# Designing a minibinder against an Asgard proteasome alpha subunit

The target is proteasome subunit alpha from the Asgard group of archaea, a building block of the outer rings of the proteasome core. The site lies mainly along one helix, where an exposed strip of leucine and isoleucine side chains runs between polar and charged residues.

Target sequence: MLGPQSMGYDRSPLMYSPEGRIIQTEYARESVRRGSIAIGIKSKHGVVLAGLLRVVDLNEPDLKIHKISDTMQAIFAGVAADGRVLISRARLEAEIFKLTYSVPMDVRGLAIKIGDYVQVFTQQGGLRPFGVGMLFGGIDETGPSLQFVDPGGGVVSCKAKAMGEGDSEAIAYLKEKYSDELTTDEMIQIAKEAIHKAARDIELTDDSIAIEIMPYKA

The starting binder, 65 residues long: MKKLTRAEAKRLLKLRYGAQNFLPGNGEDYFSEEDIENFDDLDDDELEVLQERLYAAADRLLNGR

Here is the predicted structure of the unmutated complex.
């Protein structure tokens, strides 16, 4: 027998209660963990975003790393349609900021705006949370910046982050290798190895890994 | 807000269109695919009207709507 606390979003009175909203947010976090691995690393020398491109059947690969503005890029893990919504919103926010204030939007400011938007979907009955974790990376007046937005709308400033399938293995490797002195070449190699750890060293080709570099010279 | 170049206005229009299904609004801020398709044919007066619509939509978004 299903318990009275079944996890069905549309069939449970819990979707309009704090307990139901907590359960829906946990389902969203599980969607992130089932996504294709995404990695971000920053050091004083820049930011690297990297992710695994999954190709199923005879499909062409989807874009993994997305340009937000001239100074920011993003990667996500989780439900692809949800990620594209947030990418579209981020691009609009960054462009409006630049047109309004005549300076590029900072990475943390954008991440907070996206987090606030995401949070609305966790607090209202009848809405589901976005099933995606977002990493925003870029260079702004604070230097290199890497910001994580979780499905609950929380924003975390990161030195390095992994999300998606195998993220625990990737995170363990990143913790072992991280230094703020990493060059961009070192960050690229560490990100590639972290992806291999997440894939449990299954044979990957160079075409399986997307990488974008945002170098910084102080 | 400053007067946009044609390139800036077209970029903002495309970004707004791509995001609009998940933006709050009352229909005044709605932009169609035809607005994008016809953009290059707009004269200066028509472009000014579109730019004013784009700015009004941006102001509503920026100021917490």
């Amino acid at each position: 027998m299903l318990g009275p606390q079944s996890m069905g979003y549309d069939r449970s009175p819990l979707m309009y209660s704090p307990e139901g909203r907590i359960i829906q947010t946990e389902y969203a976090r599980e969607s992130v963990r089932r996504g294709s691995i995404a990695i971000g690393i920053k050091s004083k020398h820049g930011v690297v975003l990297a992710g695994l491109l999954r190709v199923v059947d005879l499909n062409e690969p989807d874009l993994k790393i997305h340009k937000i503005s001239d100074t920011m890029q993003a990667i996500f893990a989780g439900v692809a349609a949800d990620g594209r919504v947030l990418i579209s919103r981020a691009r609009l926010e960054a462009e409006i900021f630049k047109l309004t204030y005549s300076v590029p939007m900072d990475v943390r400011g954008l991440a907070i705006k996206i987090g606030d938007y995401v949070q609305v979907f966790t607090q209202q009955g009848g809405l589901r949370p976005f099933g995606v974790g977002m990493l925003f990376g870029g260079i702004d007046e604070t230097g290199p910046s890497l910001q994580f937005v979780d499905p609950g709308g929380g924003v975390v400033s990161c030195k390095a982050k992994a999300m998606g399938e195998g993220d625990s293995e990737a995170i363990a490797y990143l913790k072992e290798k991280y230094s703020d002195e990493l060059t961009t070449d070192e960050m690229i190699q560490i990100a590639k190895e972290a992806i291999h750890k997440a894939a449990r060293d299954i044979e990957l080709t160079d075409d399986s890994i997307a990488i974008e570099i945002m170098p910084y010279k102080a | 807000m400053k007067k946009l170049t044609r390139a800036e206005a077209k970029r903002l229009l495309k970004l707004r269109y791509g995001a609009q299904n998940f933006l709050p609004g009352n229909g005044e801020d709605y932009f169609s695919e035809e607005d994008i398709e016809n953009f290059d044919d707009l004269d200066d007066d028509e472009l000014e009207v579109l730019q004013e619509r784009l700015y009004a939509a941006a102001d509503r978004l920026l100021n917490g709507r």

All structures and binding outcomes described here are computed predictions, not measurements. Each variant makes one edit to the current lead, the best design up to that point, and only an edit that improves on it is carried forward.

## The binder's N-terminal loop and helices

Binder Leu4, in the opening loop, rests against target Leu99. Does L4H reduce the binder's affinity for the target? Yes, predicted affinity decreases, and the starting design remains the current lead. The variant cannot be placed reliably on the target, but polar histidine is plausibly a poorer partner for a leucine.

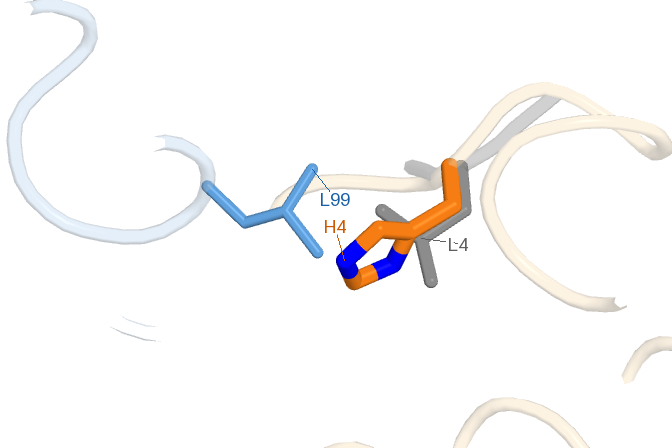
L4H beside target Leu99, overlaid on the earlier pose, with the old side chain gray, the new one orange and the target blue. Each close-up shows one of several predicted models, with close polar atoms joined by dashes; the text counts only contacts that most of the models share.

Binder Ala19, in helix 1, touches target Ser88. What happens to binding in the A19Y variant? It is predicted to rise sharply, and this variant becomes the current lead. Tyr19 lies against target Ser88, Arg89 and Leu92, hydrogen bonds to Arg89 and Tyr117, and makes a backbone hydrogen bond to Ser88. The ring probably fills space that alanine leaves empty, outweighing the loss of binder Phe22's backbone bond to target Tyr117 and binder Leu23's contact with target Arg89.

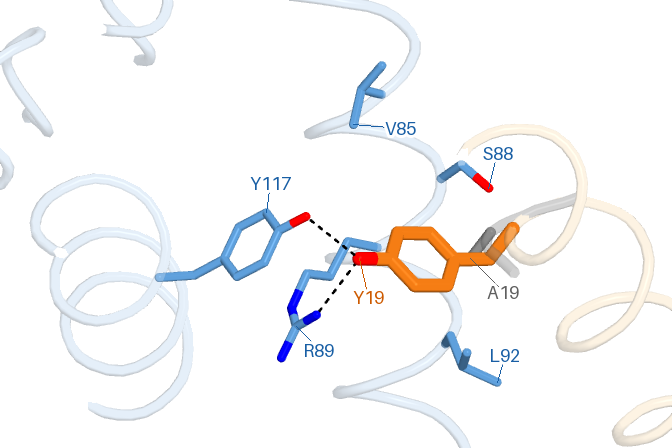
A19Y with target Val85, Ser88, Arg89, Leu92 and Tyr117.

Binder Glu52, in helix 3, has no lasting contact with the target. Does E52D impair binding? No, modelled binding is left about the same, and the edit is not kept. Aspartate also stays clear of the target, so a shorter side chain of the same charge probably matters little.

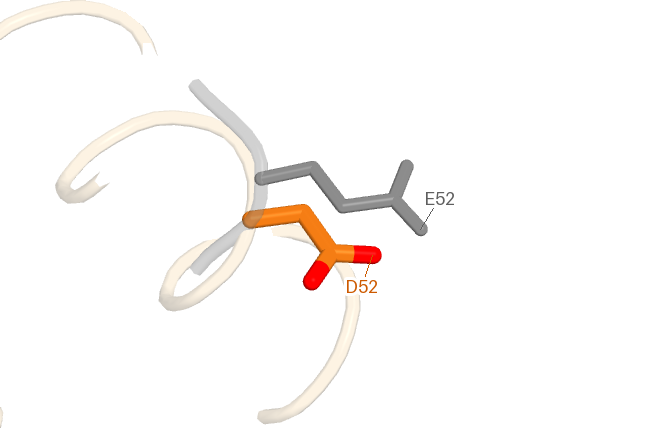
E52D, with no target residue near enough to draw.

Binder Tyr19 covers target Ser88, Arg89 and Leu92 and reaches Tyr117. Does Y19R reduce affinity? Yes, predicted affinity falls steeply, and no dependable binding arrangement emerges. Arginine removes the aromatic ring and would bring a positive charge next to target Arg89, which may repel it.

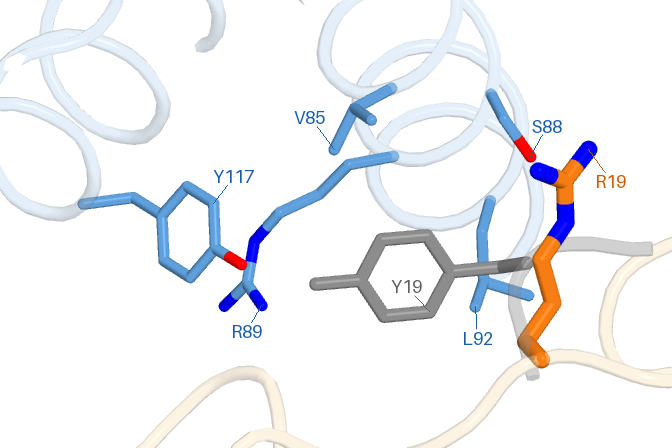
Y19R overlaid on the earlier pose, with target Ser88, Arg89, Leu92 and Tyr117.

Binder Lys2, in the opening loop, only grazes target Leu99 and Ser102. What happens to binding in the K2W variant? It is predicted to drop a long way, leaving the binder's placement uncertain. Such faint contacts do not explain so large a loss.

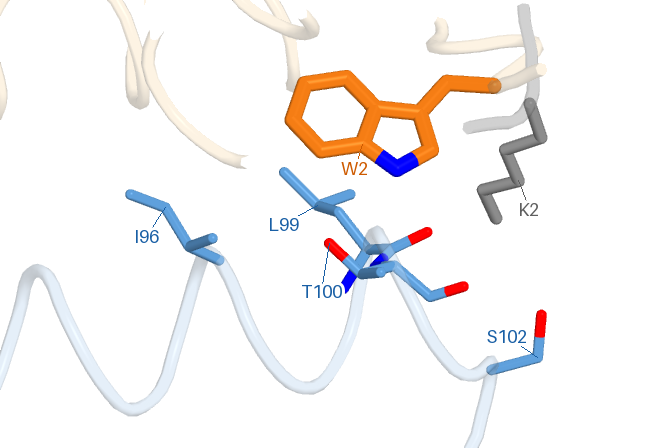
K2W with target Ile96, Leu99, Thr100 and Ser102.

Binder Leu15, in helix 1, lies against target Arg91 and Glu95. Does L15A impair binding? Yes, computed binding is severely impaired. Ala15 touches target Leu92 instead. Binder Tyr19 loses its backbone bond to target Ser88, binder Leu12 meets target Glu95, and binder Arg11 comes near the like-charged target Lys98. Leucine's bulk probably covers the carbon stems of its charged neighbours and keeps the helix seated.

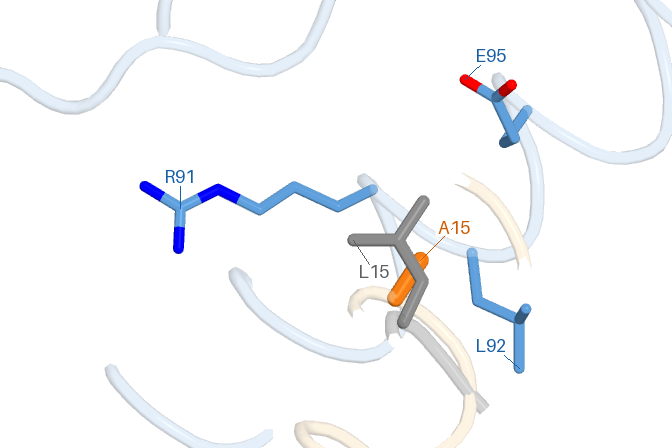
L15A with target Arg91, Leu92 and Glu95.

## Around target Arg89 and Ile96

Binder Leu61, in helix 3, contacts target Arg89 and Leu92. Does L61W reduce affinity? Yes, affinity is expected to decrease. Yet tryptophan keeps those partners, adds target Glu93 and Ile96, and hydrogen bonds to Glu93, while binder Met1 and Leu62 pick up target Leu99 and Thr100, respectively. The contacts do not account for the decline, a reminder that touching more of the target need not help.

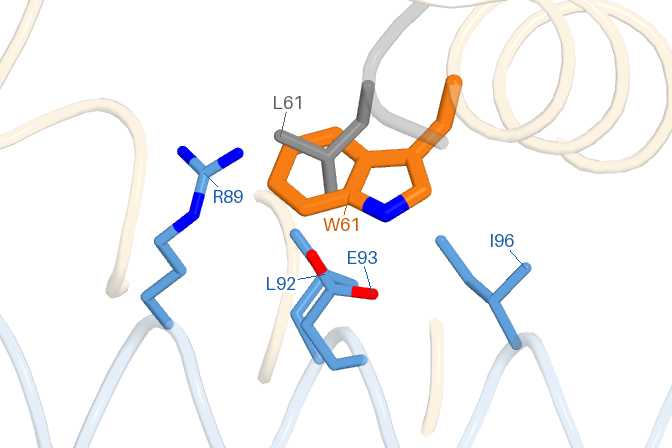
L61W with target Arg89, Leu92, Glu93 and Ile96.

Next along helix 3, binder Leu62 leans on target Ile96. What happens to binding in the L62Y variant? It goes down greatly in the prediction. Tyrosine hydrogen bonds to the backbone of target Glu93 and touches Ile96, Phe97, Tyr101, Met105 and Lys113, but binder Leu61 leaves target Leu92. Accommodating the ring may pull helix 3 away from its seat.

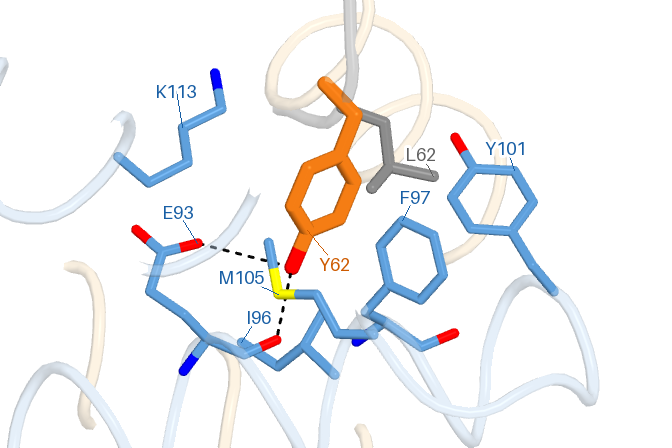
L62Y, with the old binder overlaid on the new pose, beside target Glu93, Ile96, Phe97, Tyr101, Met105 and Lys113.

Binder Tyr19 both lies against target Arg89 and hydrogen bonds to it. Does Y19E impair binding? Yes, predicted binding is weaker. Glutamate forms a salt bridge with target Arg89 and still touches Ser88 and Leu92, and binder Leu12 gains target Ile96, but the hydrogen bonds to target Ser88 and Tyr117 disappear. A negative charge seems better tolerated here than a positive one, though neither replaces the ring and its hydroxyl.

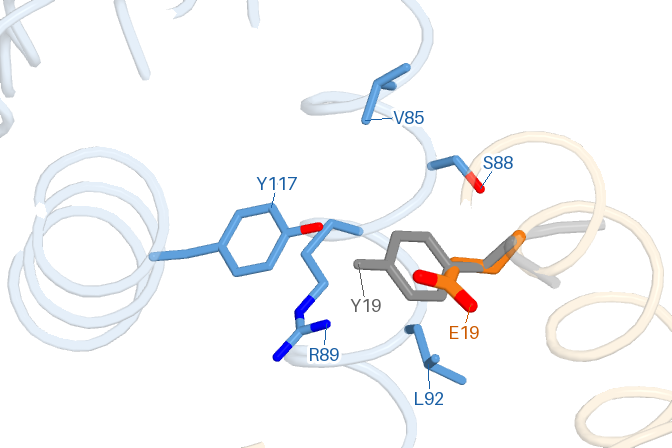
Y19E with target Val85, Ser88, Arg89, Leu92 and Tyr117.

## The end of binder helix 1 and the adjoining loop

Binder Phe22 ends helix 1 against target Val85 and Ser88. Does F22N reduce affinity? No, predicted affinity increases, and F22N joins A19Y in the current lead. Asn22 touches target Arg84 and Val85 and hydrogen bonds to Ser88 and the Arg84 backbone. Binder Leu61 gains a backbone bond to target Arg89 and contact with Glu93, although binder Tyr19 gives up its backbone bond to target Ser88. A small amide probably suits this polar edge by making bonds that phenylalanine's ring cannot.

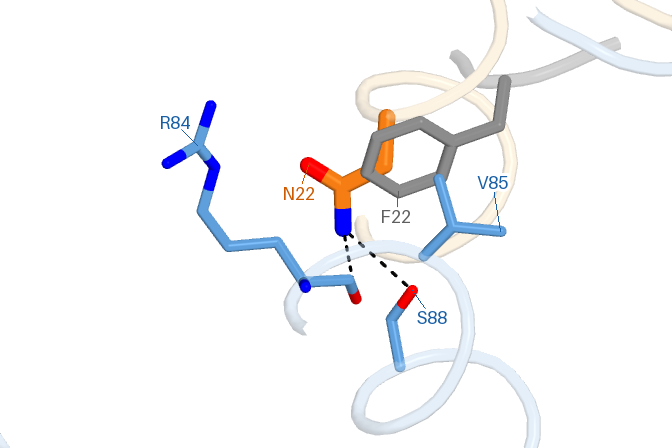
F22N with target Arg84, Val85 and Ser88.

Binder Leu23, in the following loop, brushes target Val85 and Tyr117. What happens to binding in the L23V variant? It is predicted to go down. Valine settles on target Val85, but binder Asn22 loses its bond to the target Arg84 backbone, and binder Leu61 loses target Glu93. Valine branches close to the main chain, which may shift the loop and its neighbour.

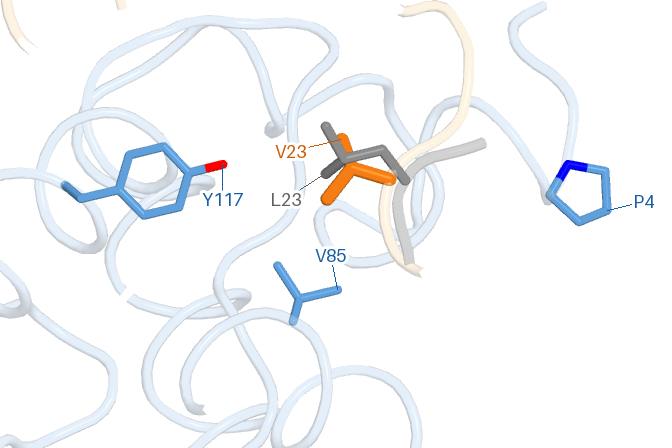
L23V with target Pro4, Val85 and Tyr117.

## Along the target's helical face

Binder Glu8, early in helix 1, sits against target Leu99. Does E8R impair binding? Yes, modelled binding suffers badly, and the variant has no well-defined position on the target. The leucine contact alone does not explain this. Reversing the charge may crowd positive groups together near binder Arg11 and target Lys98.

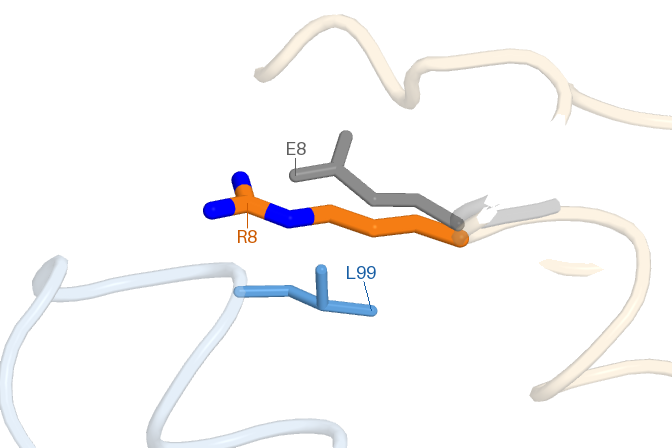
E8R overlaid on the earlier pose, beside target Leu99.

Binder Gly18, in helix 1, makes only glancing contact with target Ser88. Does G18Y reduce affinity? Yes, computed affinity decreases sharply. No trustworthy complex is available to inspect, but the helices may pass too closely here to admit a large ring.

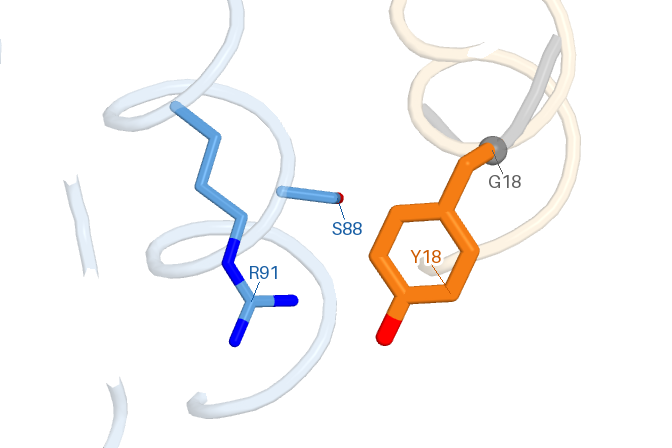
G18Y overlaid on the earlier pose, with target Ser88 and Arg91.

Binder Ala58, in helix 3, touches target Ile96. What happens to binding in the A58D variant? It is expected to fall a great deal. Aspartate still meets Ile96, while binder Leu61 loses its backbone bond to target Arg89 and its contact with Glu93. Pressing a charged group against a hydrophobic side chain probably strips away water without offering a polar partner in return.

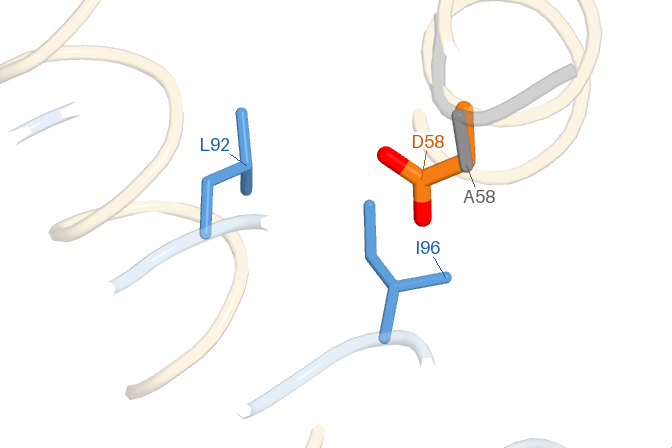
A58D with target Leu92 and Ile96.

Binder Asn22 touches target Arg84 and Val85, bonding to Ser88 and the Arg84 backbone. Does N22D impair binding? Yes, predicted binding is greatly impaired. Aspartate keeps only the Ser88 bond. Binder Leu15 and Leu61 leave target Leu92 and binder Tyr19 loses its bond to target Tyr117, though binder Leu12 and Leu62 gain target Ile96 and Glu93, respectively. The likely cause is that aspartate's side chain, despite its similar shape, cannot donate a hydrogen bond to a backbone carbonyl.

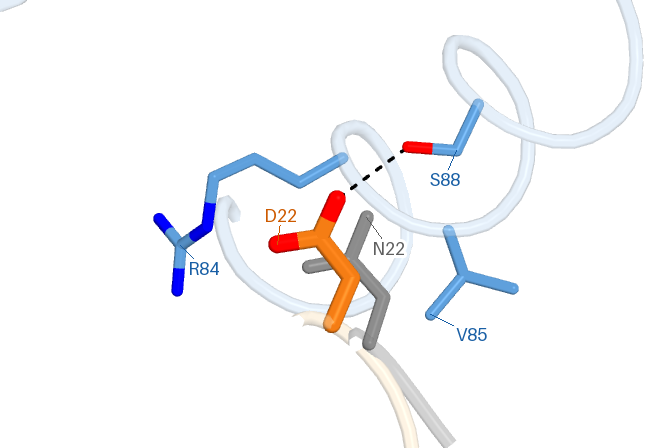
N22D with target Arg84, Val85 and Ser88.

Binder Arg16, in helix 1, lies over target Leu92. Does R16I reduce affinity? No, predicted affinity increases greatly, and the edit is carried into the current lead. Isoleucine keeps the Leu92 contact while its surroundings adjust. Binder Leu12 moves from target Leu99 to Ile96, binder Leu61 stops resting on target Arg89 and Leu92, and binder Leu62 gains contact and a backbone bond with Arg89. A compact hydrophobic side chain probably suits this strip better, and removing a positive charge near the target's arginines may also help.

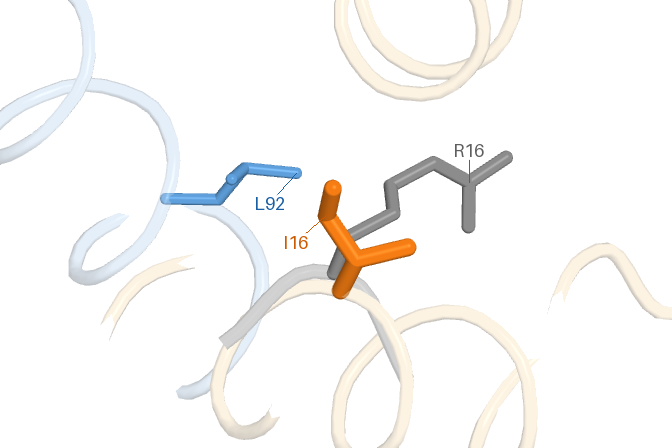
R16I beside target Leu92.

Binder Arg11, in helix 1, touches target Glu95 and forms a salt bridge with it. What happens to binding in the R11H variant? It is predicted to stay about level, so the current lead keeps arginine. Histidine scarcely reaches Glu95, suggesting that the salt bridge contributes little, as is common for charge pairs exposed to water.

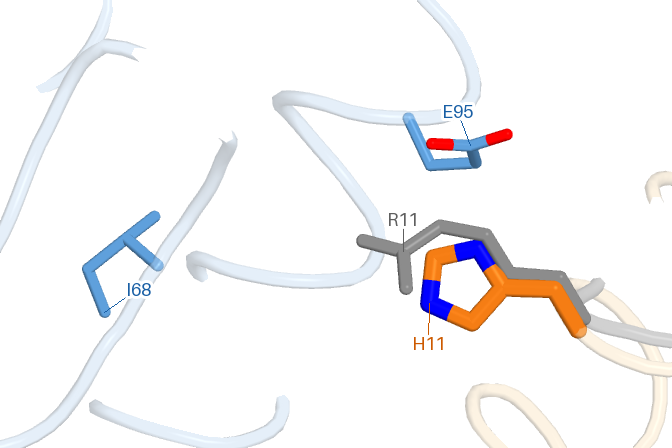
R11H with target Ile68 and Glu95.

Binder Ala58 still rests on target Ile96 in the current lead. Does A58M impair binding? Yes, modelled binding is much weaker. Methionine touches the same residue, so the contacts offer no explanation. Since both a charged and a hydrophobic replacement fare poorly, this position may have room only for a small side chain.

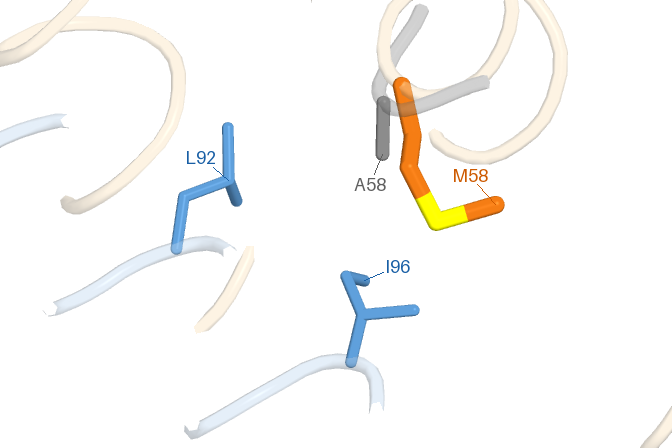
A58M with target Leu92 and Ile96.

## The whole interface

The best design overall combines A19Y, F22N and R16I. It is predicted to bind far better than the starting design, and its interface is modelled with confidence.

Final sequence: MKKLTRAEAKRLLKLIYGYQNNLPGNGEDYFSEEDIENFDDLDDDELEVLQERLYAAADRLLNGR

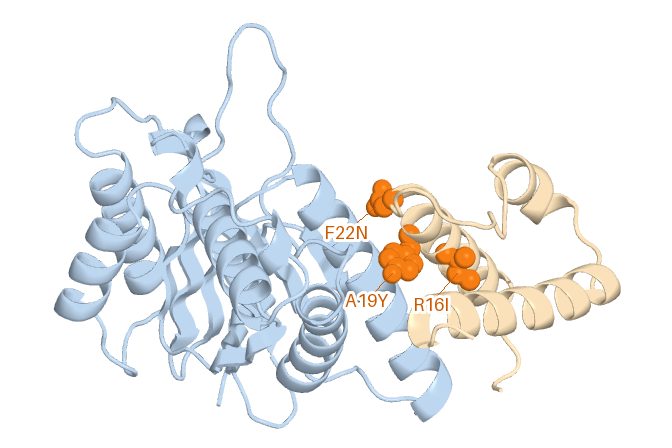
The final complex, with the target pale blue, the binder pale orange and the side chains that differ from the start as orange spheres.

The predictions favor a binder that covers the target's strip of Leu92, Ile96 and Leu99 with aliphatic side chains. Binder Leu4, Leu12, Ile16, Ala58 and Leu62 supply that cover, while binder Leu15 provides bulk against target Arg91 and Glu95. At the polar end of the site, they favor tyrosine at binder position 19, lying across target Ser88, Arg89 and Leu92 and bonding to Arg89, and a neutral amide at position 22, bonding to target Ser88 and the Arg84 backbone. Leucine is preferred at binder positions 61 and 62, which make backbone bonds to target Arg89.

On the binder, the predictions argue against large rings at positions 2, 18, 61 and 62, growth beyond alanine at 58, arginine at 8 or 16, and charged replacements at 19 or 22. They also prefer leucine to histidine at 4 and to valine at 23, whereas positions 11 and 52 tolerate the edits tried. Throughout, a side chain's fit and hydrogen-bonding chemistry appear to matter more than a salt bridge or a longer reach.